The target is an actinomycete toxin of the HicA family, the toxic half of a type II toxin-antitoxin system. Its binding site combines loops, rich in proline and methionine, with one face of a helix.

Target sequence: MRKDVREFIRRLDAAGLSVEATPGHYRVLRDGKPLRRPNGMPFMLPFSPDTVRWRRAAIVDLRKLGVDI

Starting design, a helical minibinder: MVKELIEYIIKLLKQLKESIEKGEASEFEVYSALAYIDDEIFLLLKKKGKNETIEEAKRVIKELIKNLDKLNNKEIASTIQKLINLVEEVLKEQ

This is the structural model for those sequences.
């Protein structure tokens, strides 16, 4: 696991979230259940080399879902 | 069942395409949705076994995810339409 991904996962944990591995990606959990976007899709963390770009956007989306991060 | 999974994947792709065309999806939302759909296509491949159309859909979505930051919304929507067409072809094989 890349260092920047590991650091982001620790930040999620501090916000009361966890992650679980999928075959190709990660899925964010809240209270042991998949955190879902308003459209019903699970909140995924895709593999991406550009972690800085997607991290900031992910935090914005998490705040919209009511996560204190 | 296989048919329901195929129909679900088509539904997700169509919803994502529509959101992108309306300008309602951020880059990360597109990444996140494609990652989920990628996992669902992988599950479909495992359930169907060897299938050239599903394997092509898997290649297309992996390349889309890889190059997402290099594409504009029209290009992303066009590629998603290609994915829809491929998965609809699989549905017709049922």
């Amino acid at each position: 696991m890349r260092k920047d991904v590991r650091e982001f996962i620790r930040r999620l944990d501090a916000a009361g979230l966890s992650v679980e591995a999928t075959p190709g990606h990660y899925r964010v959990l809240r209270d042991g259940k998949p955190l879902r976007r308003p459209n019903g899709m699970p909140f995924m963390l895709p593999f991406s080399p550009d972690t800085v770009r997607w991290r900031r956007a992910a935090i914005v989306d998490l705040r919209k879902l009511g996560v204190d991060i | 069942m296989v048919k329901e999974l195929i129909e679900y994947i088509i539904k997700l792709l169509k919803q994502l395409k529509e959101s992108i065309e309306k300008g309602e999806a951020s880059e990360f939302e597109v990444y996140s949705a494609l990652a989920y759909i990628d996992d669902e296509i992988f599950l479909l491949l495992k359930k169907k076994g060897k299938n050239e159309t599903i394997e092509e859909a898997k290649r297309v979505i992996k390349e889309l995810i890889k190059n997402l930051d290099k594409l504009n919304n029209k290009e992303i929507a066009s590629t998603i339409q290609k994915l829809i067409n491929l998965v609809e072809e699989v549905l017709k094989e049922q």

The binder meets the site mainly through its second helix. All structures and outcomes here are computational predictions, not measurements. Each round alters the working design, the best so far, and a variant replaces it only by ranking higher.

In the first round, S32E/I65W makes the modelled interface deteriorate sharply. Binder S32 hydrogen-bonds to target R37 and the M44 backbone, while I65, in the third helix, only grazes target H25. The variant has no reliable pose, perhaps because glutamate cannot fit the serine's place.

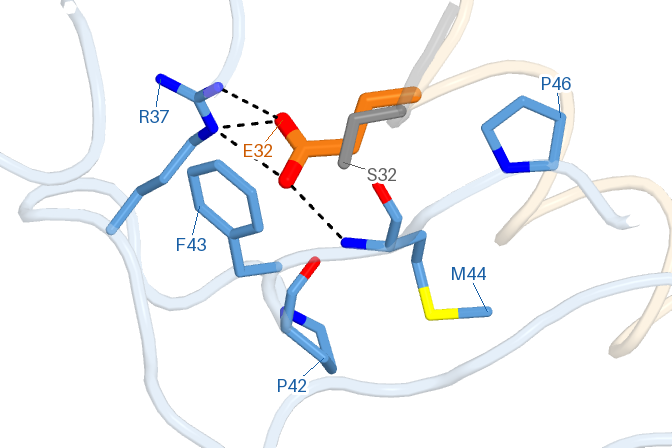
S32E near target R37 and M44, with the old side chain gray, the new one orange and target residues blue. In every panel, a dashed line is a polar contact in that particular model; only those that persist from model to model count as bonds in the text.

D38S underperforms in silico. The aspartate hydrogen-bonds to target H25, which the shorter serine hardly reaches. Losing that polar partnership probably explains the decline.

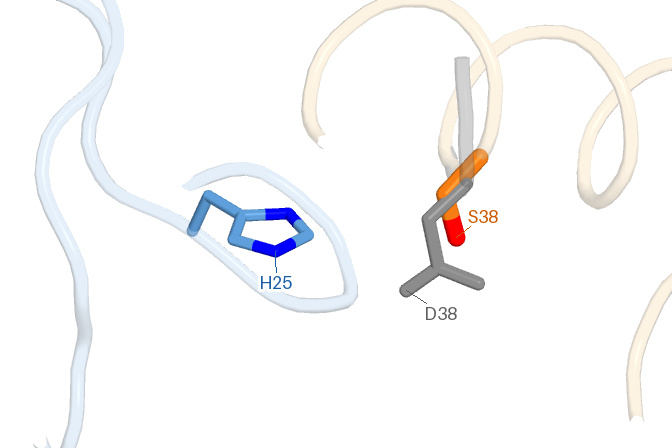
D38S beside target H25.

A33S leaves the ranking essentially unchanged. Either small side chain rests against target M41. New contacts elsewhere, with target W54 and H25, bring no net benefit, and alanine stays.

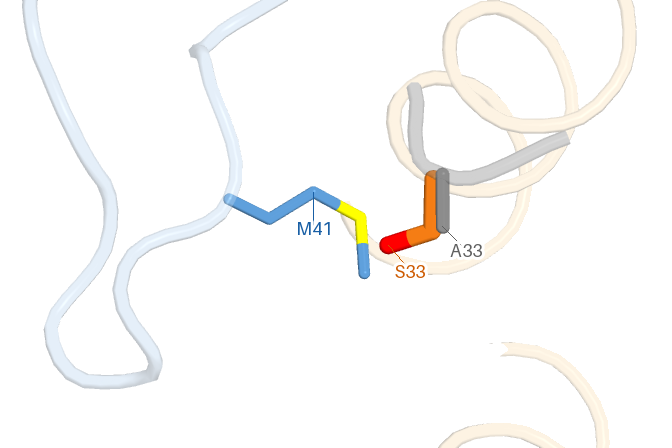
A33S beside target M41.

F28Y brings a predicted gain and enters the working design. Phenylalanine lies among target R37, F43, L45, W54, A57 and A58. Tyrosine gives up R37 and L45 but hydrogen-bonds to the M44 backbone, while binder E27 and Y31 settle against target W54. The hydroxyl appears to anchor the ring to a polar group within a largely hydrophobic pocket.

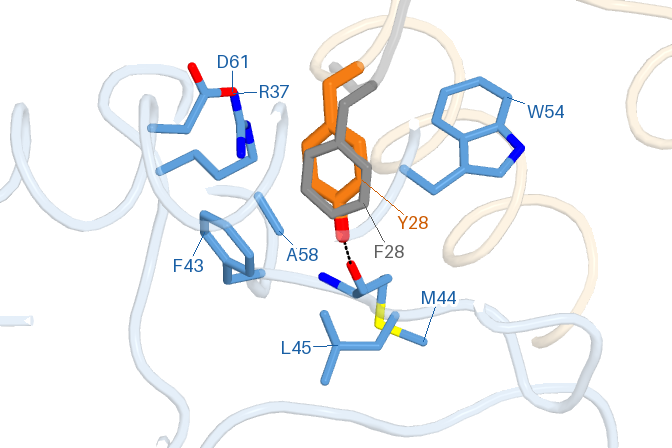
F28Y among target F43, M44, W54 and A58.

With E27V/Y28W, the design ranks far lower. Valine still touches target W54 but forfeits the glutamate's salt bridge to target R53. Tryptophan reaches target L45 and P46 yet loses the M44 backbone bond, and binder E29 now lies near the like-charged target D61. Added nonpolar contact seems a poor exchange for these polar interactions.

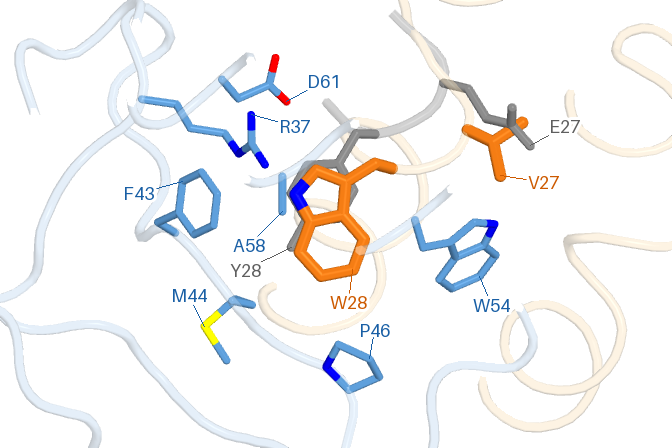
Y28W, made with E27V, near target F43, P46 and W54.

Y28F/Y36E produces a large predicted loss. Restoring phenylalanine removes the hydrogen bond to target M44. Binder Y36, in the second helix, covers target M41, P42 and M44, whereas glutamate meets only M41 and P42. A charge on this nonpolar patch plausibly compounds the cost.

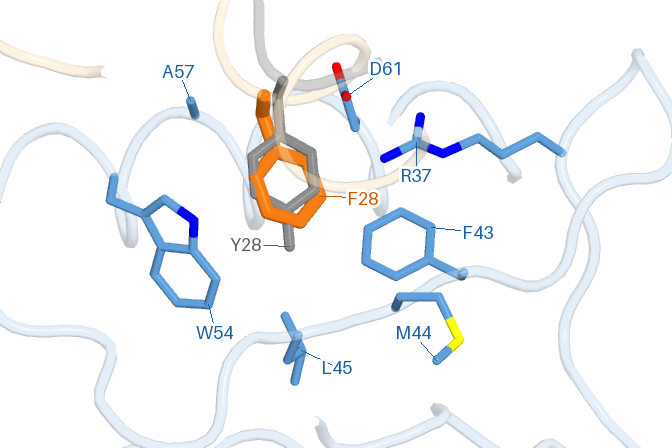
Y28F among target F43, M44, L45 and W54.

S32I/D39S underperforms badly in silico, with no dependable pose. Isoleucine lacks the hydroxyl that can bond to the target M44 backbone. Serine may be too short to repeat the aspartate's bonds to target T22 and the G24 backbone. Either substitution could be responsible.

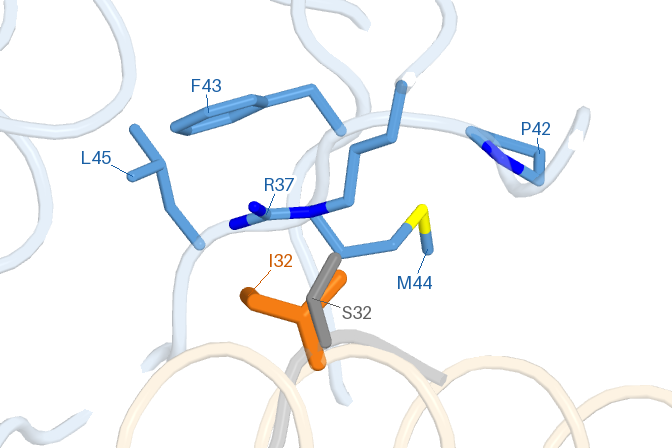
S32I near target R37, P42 and M44.

The modelled interface also deteriorates severely with S26R/A35Q. Binder S26, in a loop, has only a glancing contact with target D61, while A35 sits against target H25 and M44. No credible pose emerges. Glutamine's polar amide may suit that recess poorly, though the arginine cannot be cleared.

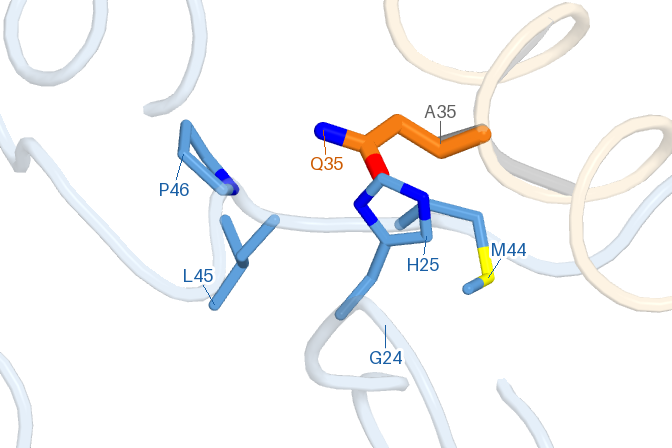
A35Q near target H25, M44 and P46, with the variant laid onto the earlier design's pose.

Y36H/D39Y ranks much lower. Histidine retains target P42 and M44 but loses M41. Tyrosine at 39 leans on target T22 and P23 without the aspartate's hydrogen bonds to T22 and G24. Fresh contacts from binder Y31 to target H25 and M44 do not compensate, suggesting that the lost bonds or the cover over M41 matter more.

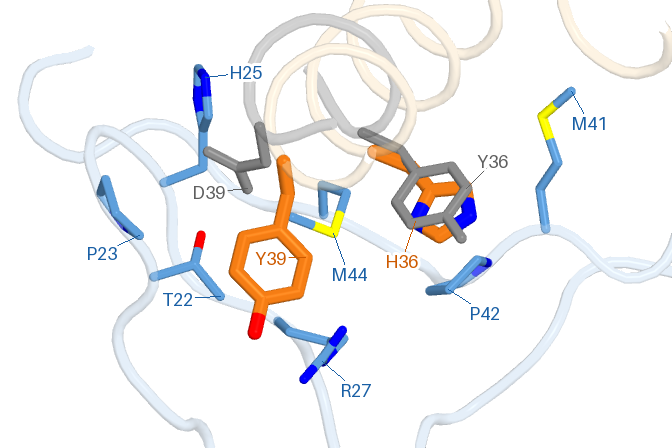
D39Y and Y36H near target T22, P23, M41 and P42.

For Y31K/Y36W, the predicted loss is steep and the pose uncertain. Lysine removes an aromatic ring from target P46 and W54, and tryptophan enlarges the ring over target M41, P42 and M44. Lost packing and crowding are both possible causes.

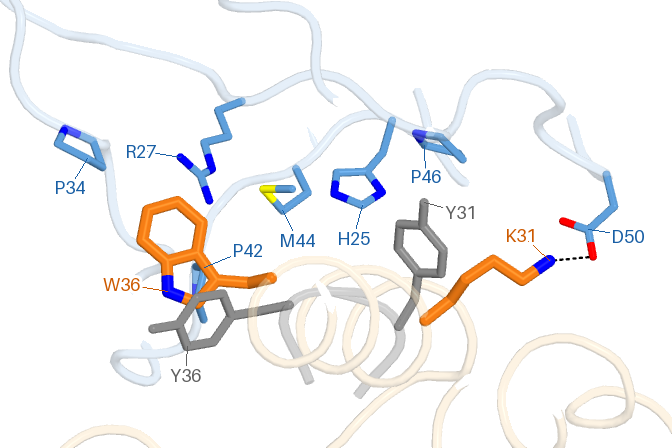
Y36W and Y31K near target P42, M44 and P46.

E27T/S32P falls far below the working design in silico and cannot be placed with confidence. Threonine cannot form the salt bridge to target R53. Proline removes the hydroxyl facing the target M44 backbone and is also likely to distort the binder's main contact helix.

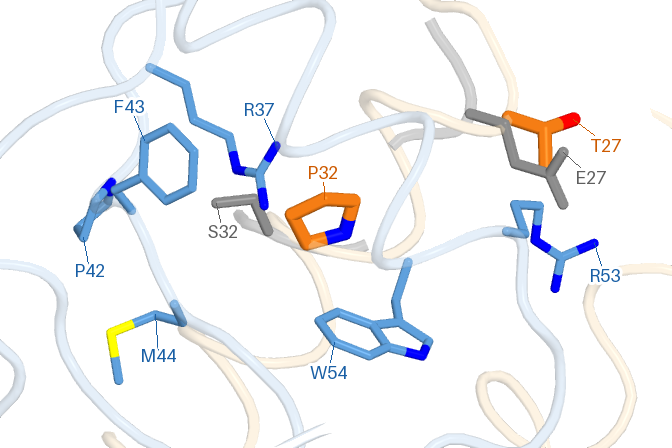
S32P and E27T near target R37, M44, R53 and W54.

A33V/A35G ranks far lower, again without a trustworthy pose. The alanines touch target M41 and the H25/M44 pair, respectively. Branched valine and flexible glycine both favor helices less than alanine, and glycine also strips away the methyl group that makes contact.

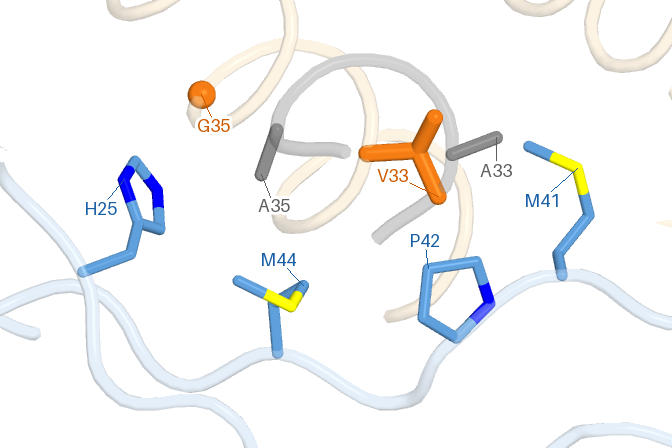
A35G and A33V near target H25, M41 and M44.

A heavy predicted loss follows A35V/D38G, and no pose is well defined. Valine adds bulk close to the backbone beside target H25 and M44. Glycine deletes the aspartate's bond to H25, whose loss already appeared costly with D38S.

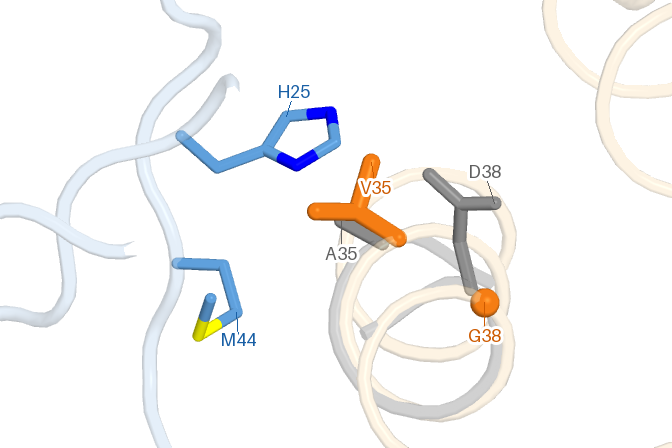
A35V and D38G near target H25 and M44.

With A35M/Y36F, the modelled interface improves, and both substitutions are carried forward. Methionine keeps the contacts with target H25 and M44 and extends to L45 and P46, while its backbone hydrogen-bonds to H25. Phenylalanine covers target M41, P42 and M44 as tyrosine did, so that hydroxyl seems dispensable. A flexible, nonpolar chain filling the recess is an attractive explanation, but neither substitution is tested alone.

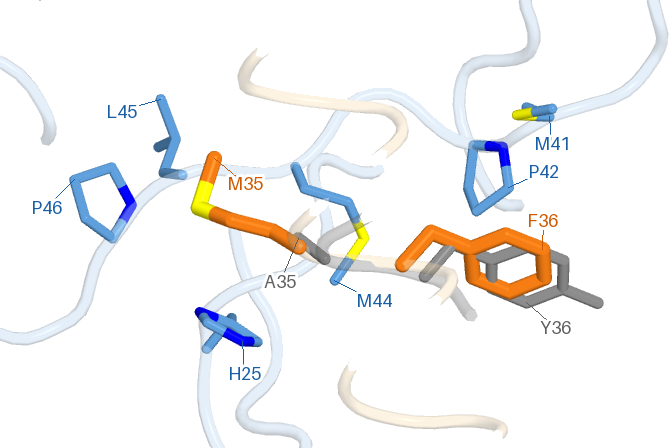
A35M and Y36F against target H25, M41, M44, L45 and P46.

Y28L underperforms by a wide margin in silico. Leucine still meets target W54, A57 and A58, but loses F43, D61 and the M44 backbone bond. Binder S26 also releases target D61, and Y31 leaves target P46. Hydrophobicity alone appears insufficient here without tyrosine's reach and hydroxyl.

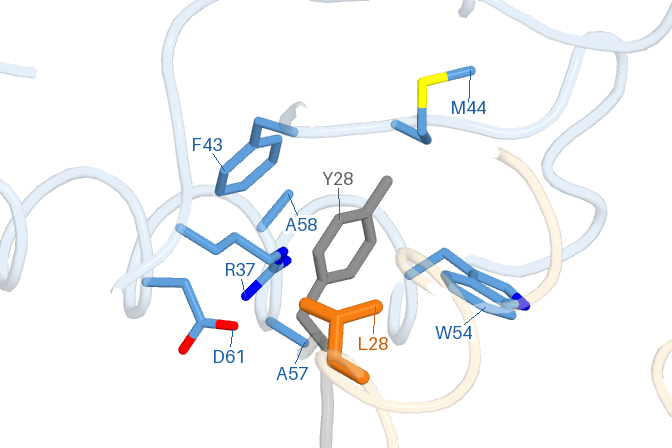
Y28L among target F43, M44, W54 and D61.

S32W/F42M causes a major predicted loss, leaving the pose unresolved. Binder S32 by now hydrogen-bonds to the backbones of target P42 and M44, an approach probably too close for tryptophan. Methionine also replaces the ring resting on target P23.

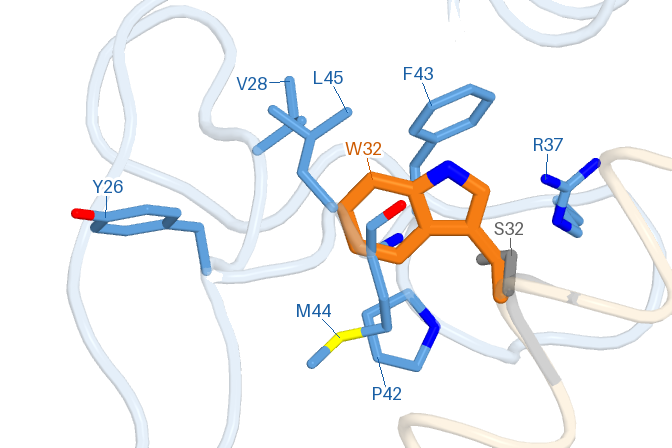
S32W near target R37, P42 and M44, with the variant laid onto the earlier design's pose.

S32W/M35L likewise ranks far lower and yields no convincing pose. Branched leucine may not follow methionine's path toward target L45 and P46. However, the tryptophan shared with the previous round is the more obvious suspect, so leucine's own effect remains unknown.

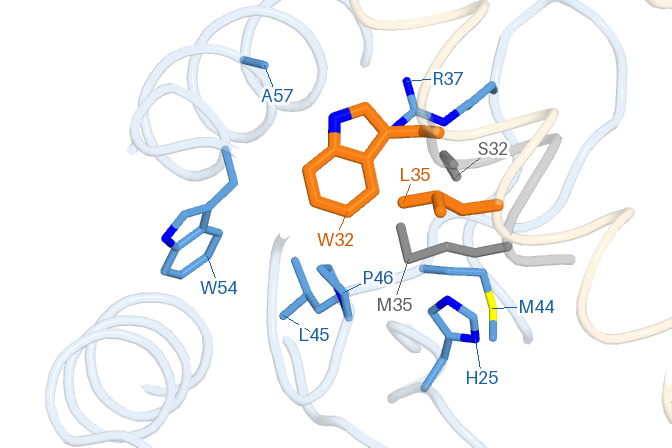
S32W and M35L near target H25, R37, M44 and P46.

K50P makes no appreciable difference to the ranking and is not adopted. Neither residue at this binder loop position keeps a steady contact with the target, which fits the neutral result.

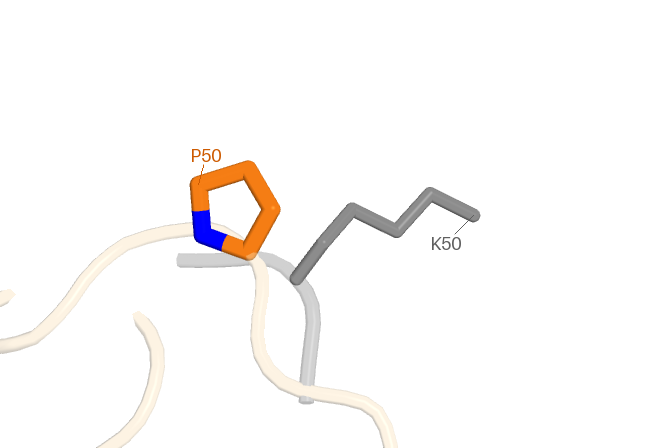
K50P, with no target residue close enough to be drawn.

L12A/S26G outperforms the working design in silico and replaces it. Shortening L12, in the first helix, nearly abolishes its contact with target M41, and glycine gives up the serine's hydrogen bond to target D61. Binder Y28 and Y31 also leave target W54, and A33 leaves target M41. These contact changes do not explain the gain.

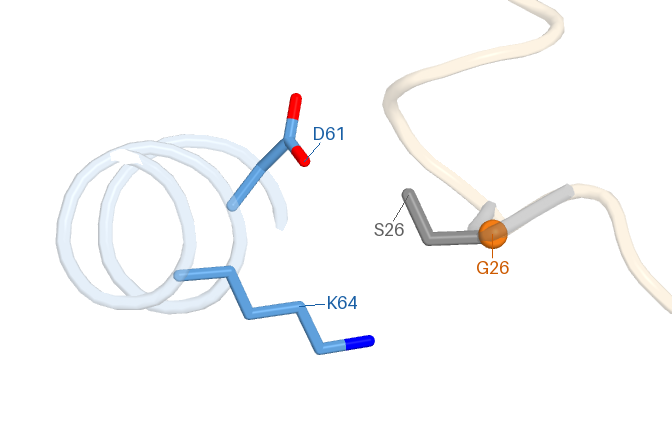
S26G near target D61 and K64.

This design is the best overall. It carries L12A/S26G/F28Y/A35M/Y36F, ranks far higher than the start, and has a confidently predicted interface.

Final design: MVKELIEYIIKALKQLKESIEKGEAGEYEVYSALMFIDDEIFLLLKKKGKNETIEEAKRVIKELIKNLDKLNNKEIASTIQKLINLVEEVLKEQ

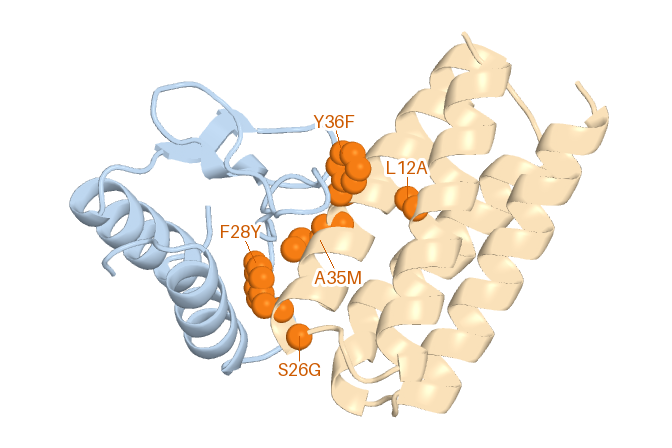
The final complex, with the target pale blue, the binder pale orange and side chains that differ from the start as orange spheres.

For this target, the predictions favor a single helix that combines hydrophobic packing with hydrogen bonds to loop backbones. Binder position 28 prefers tyrosine, which lies against target F43, A57, A58 and D61 and bonds to the M44 backbone. Aspartate is favored over serine at 38, beside target H25. These preferences have the firmest support, since single substitutions test them.

The remaining guidance rests on paired substitutions and modelled contacts. Position 32 appears to need a small hydrogen-bonding side chain, serine, against the target P42 and M44 backbones. Methionine at 35 and phenylalanine at 36 together cover the nonpolar stretch from target M41 to P46. Aspartate at 39 bonds to target T22, G24 and H25, while aromatic rings at 31 and 42 rest on target P46 and P23.

The predictions discourage leucine at 28, bulk or proline at 32, charge at 36, glycine within the contact helix, and trading well-placed hydrogen bonds for larger nonpolar side chains. Peripheral contacts from binder positions 12 and 26 appear expendable.